# An antibody Fv against a mycobacterial AMP-binding enzyme domain

Target sequence: MIVRGGFKIAPETVVRVLRGHEAVADAAVAGIPDQRLGQIPVAGVELRAGASTTPDKLREHCRSTLTPYEVPAEIYIVDKLPRGAALKIDRRQLIAMLESRRKEPRCARRNMSGNH

Starting Fv, VH and VL: VH: EVQLVESGGGLVQPGGSLRLSCAASGYTDEIGAIHWVRQAPGKGLEWIGGIDTDVDAAIFSPKFKGRFTISADTSKNTAYLQMNSLRAEDTAVYYCARVSNVGGFAYWGQGTLVTVSS VL: DIQMTQSPSSLSASVGDRVTITCRASSSIDDDSLHWYQQKPGKAPKLLIYSASNLQSGVPSRFSGSRSGTDFTLTISSLQPEDFATYYCQQNDNLYTFGQGTKVEIK

Backbone model:
């Protein structure tokens, strides 16, 4: 459960909506610490082969279904989401990846996987 | 130092309206979310609702939906509680509060008294 | 939606006593969604315990929080003169709900 400004967000609800986008192969969402709001929902997204989209277009897709509080504050398009031995999303590694991505210069992320 | 200050309380007739303000000061960043909680004289605490100022959206206790609205002006670091169709049972001290990054309402204003009476 | 029932509604105790206040949730809630507050007359509430068992900064170690099932407990191990107040629990698992309060009085 993610708590944004005192409002509870179910990560699985956000993941389901993100996976509903035609360009999205998989998605994961975590609560990331935020100085102003306590936590914010941040997403990592793997694209389908040959697909192209942007974080802004993915957030707009979320707005059509989710409440304003549930829309990911940030979305990162990544080559690969962190998975454990059972191929399930590893939450600790996910949080570490997302925190690291938030600190990177934008050009270093290669979040334009549709260009590959 | 974080400080929240409520204002706009006072005496109002039944059926009347009143707007309360919650001004934040001493912040290094803009306010993120503000909640309103009231307490009738001699009674317990009652959550009214809250607003997330980044997305300008509010959520209310079902009891208050329709009569009360919550808004914010981030340029003034201020949240507002608009109360309409006031009744005697709305007489209370009204607090604004902010959730900490570790949970719970860690920051509270001093409260402002609203008295609804003929 | 989720009701929080505190017991007792009031209690009398002496300095040095161990005081226990219980808050029961009407349905299961997460530990990170239960908080405790102290309020003195004419003052705003003060956060004591967040997420069921964590002391807020500046709160003395004589305060502690625990859980058993849907029952959450605030304990004051050795009551001090400044602890005579009203105590509230509050959940935020689904919207926000406070318990009705427990007044701790001297004697």
């Amino acid at each position: 459960m993610i708590v944004r400004g005192g409002f509870k967000i179910a990560p699985e609800t956000v993941v389901r909506v993100l996976r509903g986008h035609e360009a999205v192969a998989d998605a994961a969402v975590a609560g990331i610490p935020d100085q102003r709001l306590g936590q914010i929902p941040v997403a990592g997204v793997e694209l389908r082969a040959g697909a192209s989209t942007t974080p802004d277009k993915l957030r707009e897709h979320c707005r059509s279904t989710l409440t304003p509080y549930e829309v990911p504050a940030e979305i990162y398009i990544v080559d690969k989401l962190p998975r454990g031995a059972a191929l399930k999303i590893d939450r600790r590694q996910l949080i570490a990846m997302l925190e690291s991505r938030r600190k990177e210069p934008r050009c270093a992320r290669r979040n334009m996987s549709g260009n590959h | 130092e974080v400080q929240l200050v409520e204002s706009g309380g006072g005496l109002v007739q039944p059926g009347g309206s009143l707007r309360l303000s919650c001004a934040a000061s001493g912040y290094t960043d803009e306010i993120g979310a503000i909640h309103w909680v009231r307490q009738a004289p001699g009674k317990g605490l009652e959550w009214i609702g809250g607003i997330d100022t980044d997305v300008d959206a509010a959520i209310f206790s079902p009891k208050f939906k329709g009569r009360f609205t919550i808004s914010a002006d981030t340029s003034k670091n201020t949240a507002y509680l608009q109360m309409n169709s006031l009744r005697a049972e709305d007489t209370a001290v009204y607090y604004c509060a902010r959730v900490s990054n570790v949970g719970g309402f860690a920051y509270w204003g001093q409260g402002t008294l609203v008295t609804v009476s003929s | 939606d989720i009701q929080m029932t505190q017991s007792p509604s009031s209690l009398s105790a002496s300095v040095g006593d161990r005081v226990t206040i219980t808050c029961r949730a009407s349905s299961s809630i997460d530990d990170d969604s239960l908080h405790w507050y102290q309020q003195k007359p004419g003052k705003a509430p003060k956060l004591l315990i967040y997420s069921a068992s964590n002391l807020q900064s500046g709160v003395p170690s004589r305060f502690s929080g625990s859980r058993s099932g849907t029952d959450f407990t605030l304990t004051i191990s050795s009551l001090q003169p400044e602890d005579f107040a009203t105590y509230y629990c509050q959940q935020n698992d689904n919207l926000y709900t406070f318990g009705q309060g427990t007044k701790v009085e001297i004697k």

The target is an AMP-binding enzyme C-terminal domain-containing protein from Mycobacterium. The site combines a turn at Gly5 and Gly6, flanked by strand residues Val3, Arg4, Phe7 and Lys8, with the stretch from Gln35 to Gln39 and the helical pair Pro68 and Tyr69. Binder residues are marked VH or VL, and unmarked residues belong to the target. Numbering is sequential along each chain and follows no antibody scheme.

Every structure and outcome here is computed, with no assay behind it. Each candidate is built on the running best and compared with it, beginning with the starting Fv.

## Around Phe7 and Lys8

VH Ala58 grazes Tyr69, and VL Ser33 hydrogen-bonds to Lys8. Does VH A58S / VL S33E help or harm predicted binding?

Neither, really, so the starting Fv stays. VH Ser58 brushes Phe7, and VL Glu33 forms a salt bridge with Lys8, while VL Asp32 loses its own. The lysine may simply be trading acidic partners, though the effects of the two swaps cannot be separated.

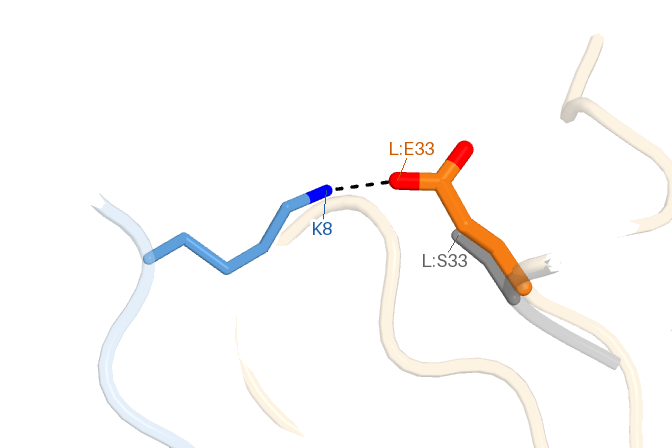
VL S33E beside Lys8, with the old binder laid onto the new pose, the old side chain gray, the new one orange and the target blue. Only one of the repeated predictions is pictured each time, with dashes for its possible hydrogen bonds; some don't hold up in repeat predictions, and the text doesn't count them.

VH A58F puts a ring in place of that same alanine at the edge of Tyr69. Is it predicted to enhance affinity, reduce it or be neutral?

Neutral, and the swap is not kept. VH Phe58 only skims Phe7. VH Asp52 gains contact with Phe7 as VH His35 loses it, and the backbone hydrogen bonds from VH Glu30 and VH Ile31 to Arg36 disappear. Position 58 seems too peripheral for a ring to bury much surface.

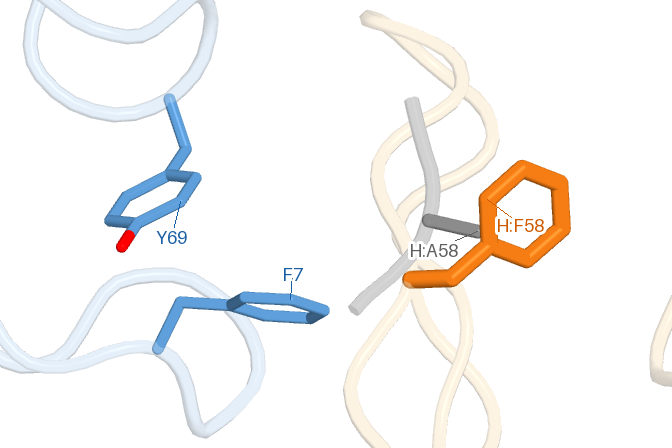
VH A58F with target Phe7 and Tyr69.

VL Asp30 lies just within reach of Lys8. Does VL D30E make the Fv a weaker binder in the model?

No, predicted binding is about unchanged, and the starting Fv remains the running best. This candidate has no reliable pose, so its contacts are unknown. Keeping the negative charge may be why the longer side chain matters little.

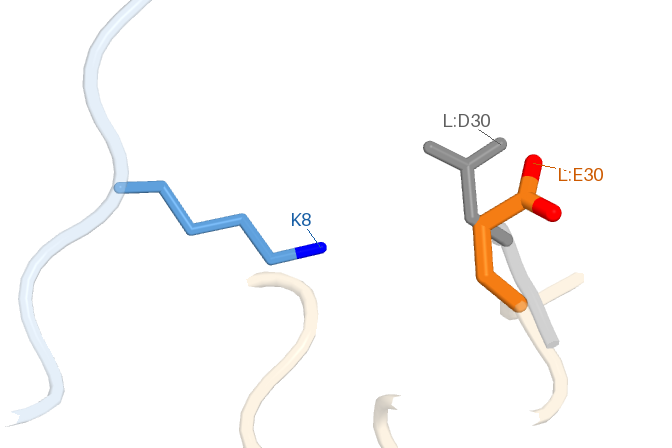
VL D30E with target Lys8.

## The VH loops along Gly5 to Phe7 and Arg36 to Gly38

VH Ser100, in CDR-H3, makes only glancing contact with Gly38. Is VH S100R a predicted gain, loss or wash?

A large gain, and this candidate becomes the running best. Yet VH Arg100 merely brushes Leu37 and Gly38. Elsewhere, VL Asn92 gains a hydrogen bond to the Gly6 backbone and VH Arg98 loses one to the Arg36 backbone. These contacts do not explain so large a change, and replacing serine may instead affect how the loop sits.

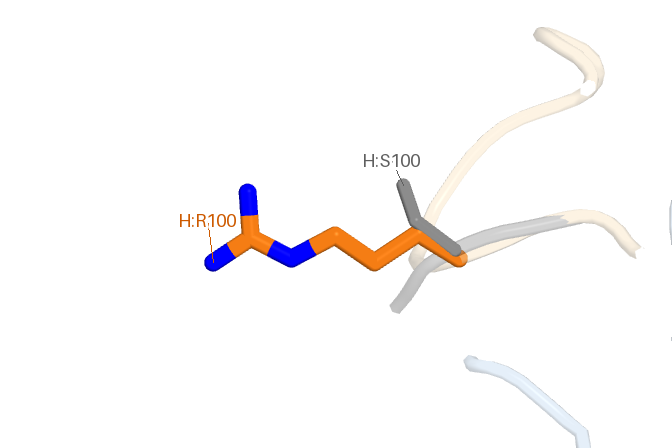
VH S100R, with no target residue near enough to be drawn.

VH Gly32, in CDR-H1, lightly touches Arg36 and Leu37. Is VH G32R expected to damage binding?

It is: predicted binding suffers badly, and the swap is dropped. The model finds no dependable pose, so any explanation is tentative. Arginine would bring bulk and positive charge next to Arg36, and the loop may also need the backbone freedom of glycine.

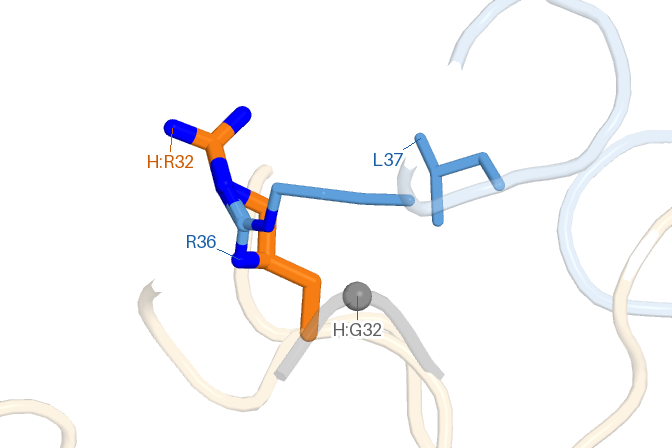
VH G32R with target Arg36 and Leu37.

VH Val99 rests against Gly5 and Gly6. What happens to modelled binding when the Fv carries VH V99L?

It probably deteriorates sharply, so valine stays. VH Leu99 keeps Gly6 but loses Gly5. The VL Asn92 hydrogen bond to Gly6 also goes, as does the packing of VH Trp47 on Phe7, despite gains at Arg36 and Gln39. Glycines let a partner come right up to the backbone, and the longer leucine likely spoils that close fit.

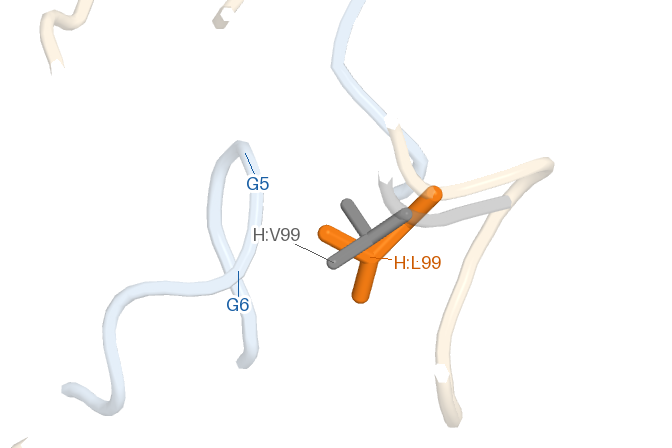
VH V99L with target Gly5 and Gly6.

VH Arg100 sits at the fringe of Leu37 and Gly38. Does VH R100H help or harm predicted binding?

Neither, and arginine is retained. VH His100 has no persistent contact with the target. Since a mostly uncharged residue does about as well, the earlier gain probably owes little to arginine's charge or reach.

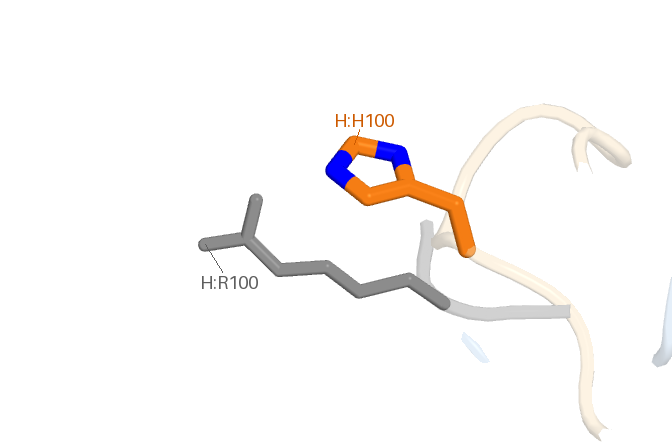
VH R100H, with no target residue within the view.

VH Gly50, in CDR-H2, only just meets Phe7. In the model, is VH G50L affinity-enhancing, affinity-reducing or neutral?

Strongly affinity-reducing, and it is discarded. VH Leu50 does pack against Gly6 and Phe7, but VH His35 and VH Trp47 both lose Phe7, and VH Thr53 loses its hydrogen bond to Arg36. The glycine apparently leaves room for the target's ring, and filling that room displaces existing contacts.

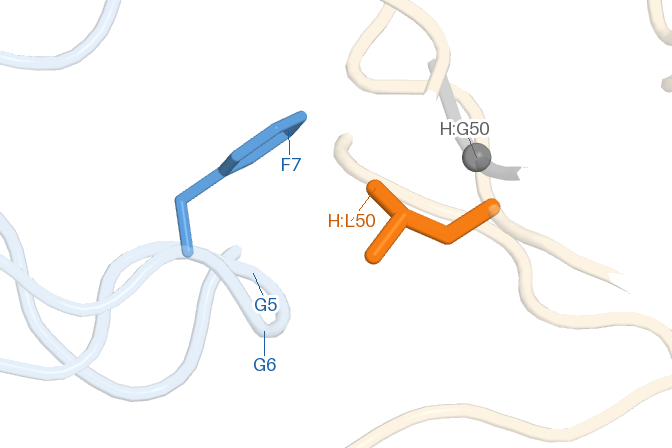
VH G50L with target Gly5, Gly6 and Phe7.

## The helical patch and the edges of the site

In the running best, VH Ala57 lies against Pro68. Does VH A57F weaken predicted binding?

No, it strengthens it, and this candidate takes over as the running best. VH Phe57 covers both Pro68 and Tyr69, and VH Val55 gains contact with Tyr69. Proline and tyrosine rings both pair well with aromatic side chains, so phenylalanine plausibly buries surface that alanine leaves open.

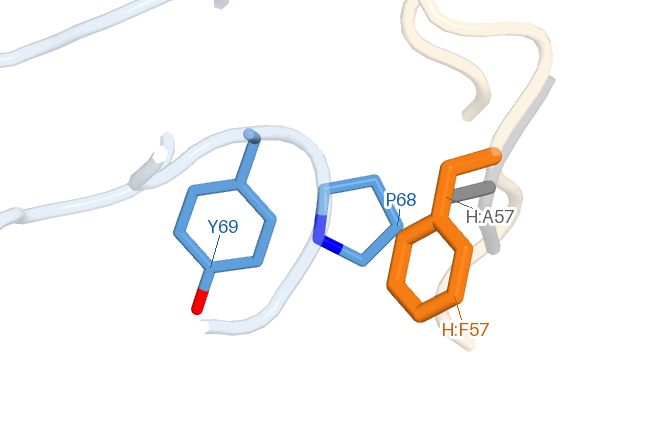
VH A57F with target Pro68 and Tyr69.

VH Phe57 spans that helical pair, while VL Tyr96 packs on Gly6 and hydrogen-bonds to its backbone. Is VH F57I / VL Y96V a gain, loss or wash in the prediction?

A large loss, and neither swap is kept. VH Ile57 holds Pro68 but not Tyr69, VL Val96 makes no lasting target contact, and VH Val99 loses Gly6. Both swaps replace a broad ring with a smaller branched side chain, which probably leaves gaps. The blame cannot be assigned to either one.

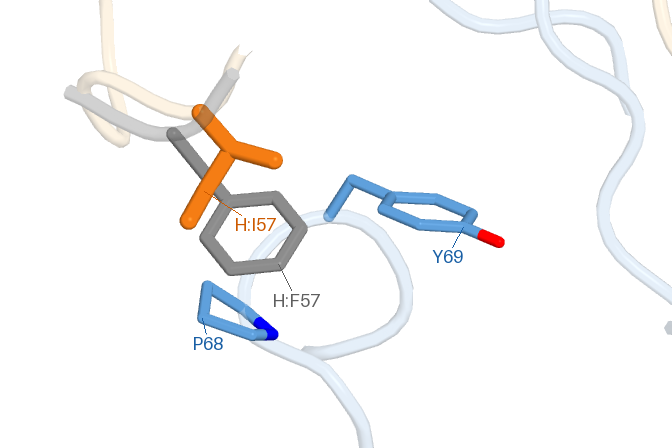
VH F57I with target Pro68 and Tyr69.

VH Asp29 leans on Arg36, and VL Tyr96 still has its packing and hydrogen bond at Gly6. Is VH D29Y / VL Y96F predicted to damage binding?

It is not: modelled binding improves, and both swaps enter the running best. VH Tyr29 lies against Gln35 as well as Arg36. VL Phe96 gives up the hydrogen bond but packs on both Gly6 and Phe7. Either wider contact could account for the gain. In this pairing at least, the hydroxyl at VL position 96 is dispensable.

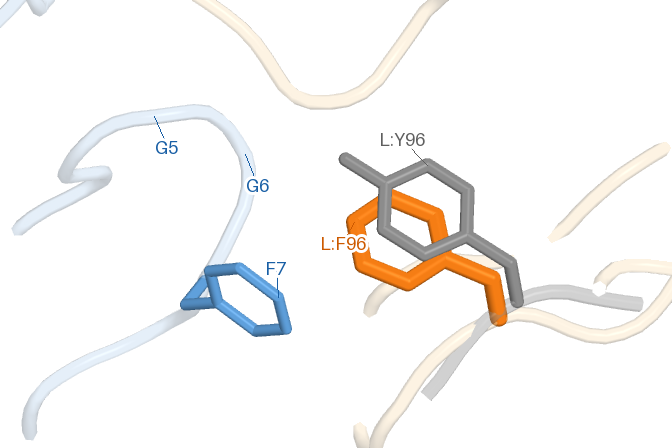
VL Y96F with target Gly5, Gly6 and Phe7.

## CDR-H3 and CDR-H1

VH Gly103 makes faint contact with Val3 and Gly6. What does VH G103S do to predicted binding?

Binding probably deteriorates, so glycine stays. VH Ser103 grazes only Val3. VH Arg100 gains a backbone hydrogen bond with Gly38, but VH Trp47 loses Phe7, VH Thr53 loses Arg36 and VH Asp54 loses Leu37. Such scattered changes suggest that even a small side chain here shifts how the Fv is seated.

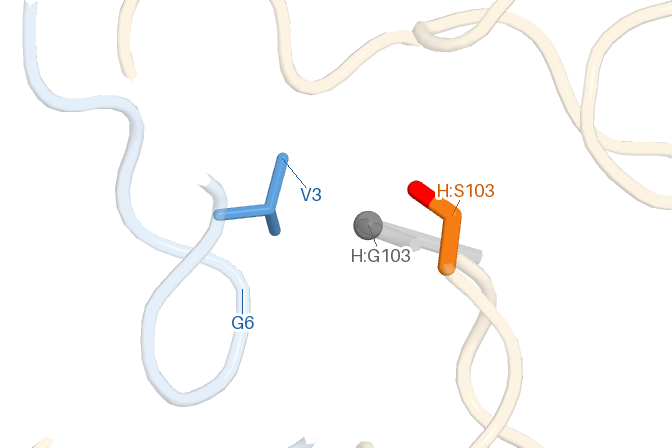
VH G103S with target Val3 and Gly6.

VH His35 hydrogen-bonds to the Gly5 backbone and packs on Phe7. Does VH H35F help or harm binding in the model?

It harms it greatly and is set aside. VH Phe35 contacts Gly5, Gly6 and Phe7 but cannot make the hydrogen bond. VH Trp47 again loses Phe7, and VH Thr53 loses Arg36. The added packing likely fails to compensate for covering a polar backbone group without giving it a partner.

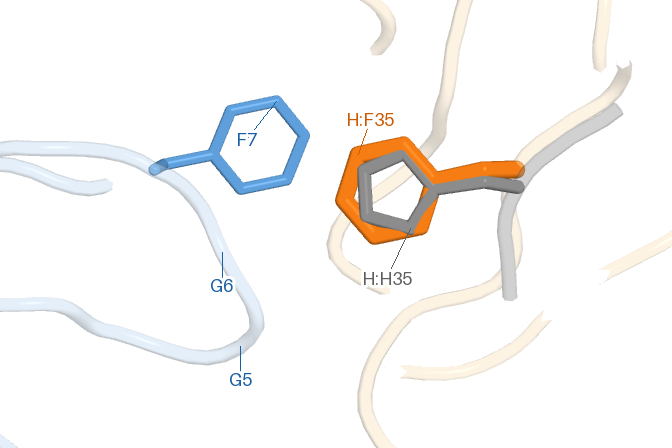
VH H35F with target Gly5, Gly6 and Phe7.

VH Ile31 hydrogen-bonds to Arg36 through its backbone. Is VH I31Y expected to enhance affinity, reduce it or leave it level?

Reduce it, so isoleucine remains. The backbone bond survives, but VH Tyr29 loses Gln35 and VH Thr53 loses its bond to Arg36. The ring adds no target contact and may disturb the neighboring loops.

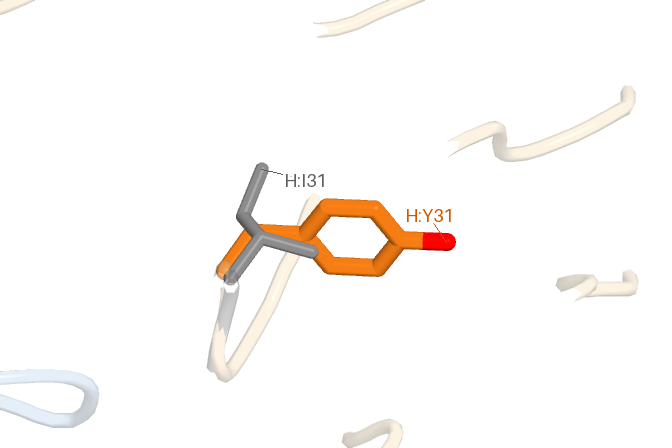
VH I31Y, with no target residue close enough to appear.

VH Arg100 still only skirts Leu37 and Gly38. Does VH R100T make the Fv a weaker binder in the prediction?

No, modelled binding is about the same, and the running best stands. VH Thr100 has no consistent target contact, while VH Asn101 gains packing on Gly38. Histidine and threonine each match arginine, so the effect of this position is probably indirect. Why serine fares worse remains unexplained.

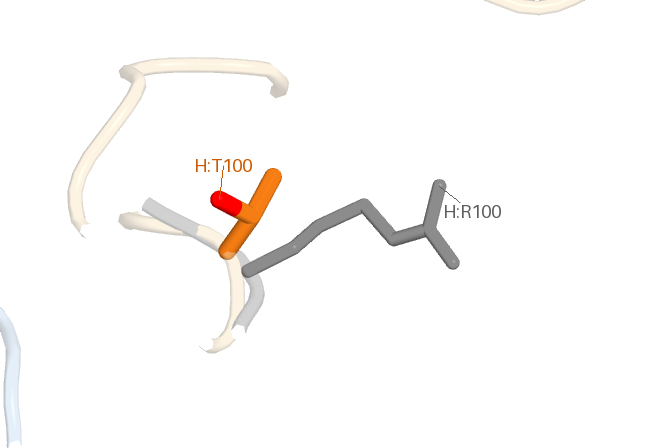
VH R100T, with no target residue in drawing range.

## The whole interface

The overall best carries VH D29Y/A57F/S100R and VL Y96F. It is predicted to bind far better than the starting Fv, and its interface is modelled with confidence.

Final Fv: VH: EVQLVESGGGLVQPGGSLRLSCAASGYTYEIGAIHWVRQAPGKGLEWIGGIDTDVDFAIFSPKFKGRFTISADTSKNTAYLQMNSLRAEDTAVYYCARVRNVGGFAYWGQGTLVTVSS VL: DIQMTQSPSSLSASVGDRVTITCRASSSIDDDSLHWYQQKPGKAPKLLIYSASNLQSGVPSRFSGSRSGTDFTLTISSLQPEDFATYYCQQNDNLFTFGQGTKVEIK

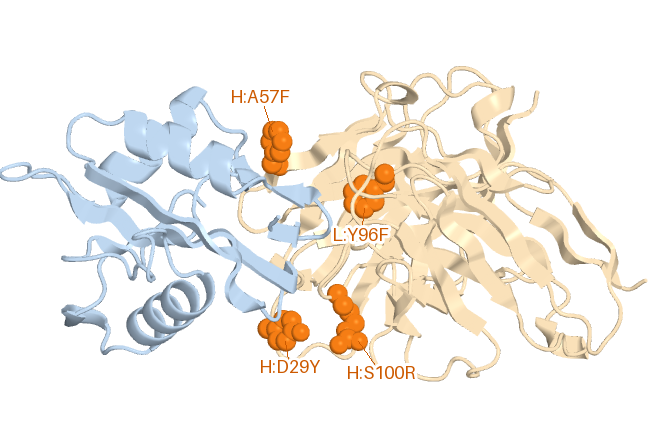
The final complex, with the target pale blue, the binder pale orange and the side chains that differ from the start as orange spheres.

At the Gly5 to Phe7 turn, the predictions favor a close fit: a hydrogen-bonding histidine at VH 35, compact valine at VH 99, and glycines at VH 50 and VH 103 that leave room. VH Trp47 and VH Ile59 help enclose Phe7.

They favor an aromatic ring at VH 57, over Pro68 and Tyr69. Rings at VH 29, beside Gln35 and Arg36, and at VL 96, against Gly6 and Phe7, are also favored, though that evidence comes from paired swaps. VH 100 accepts arginine, histidine or threonine, with serine the poorer choice.

Acidic side chains meet the target's positive charges in the final model: VH Asp52 at Arg4, VH Asp54 at Arg36, and VL Asp30, Asp32 and Asp93 at Lys8. A further acid at VL 33, tried alongside another swap, brings no predicted benefit.

The predictions argue against adding bulk around the turn, removing the hydrogen bond to Gly5, or placing large side chains at VH 31 and VH 32 near Arg36. A larger residue is favored where it covers open surface without dislodging its neighbors.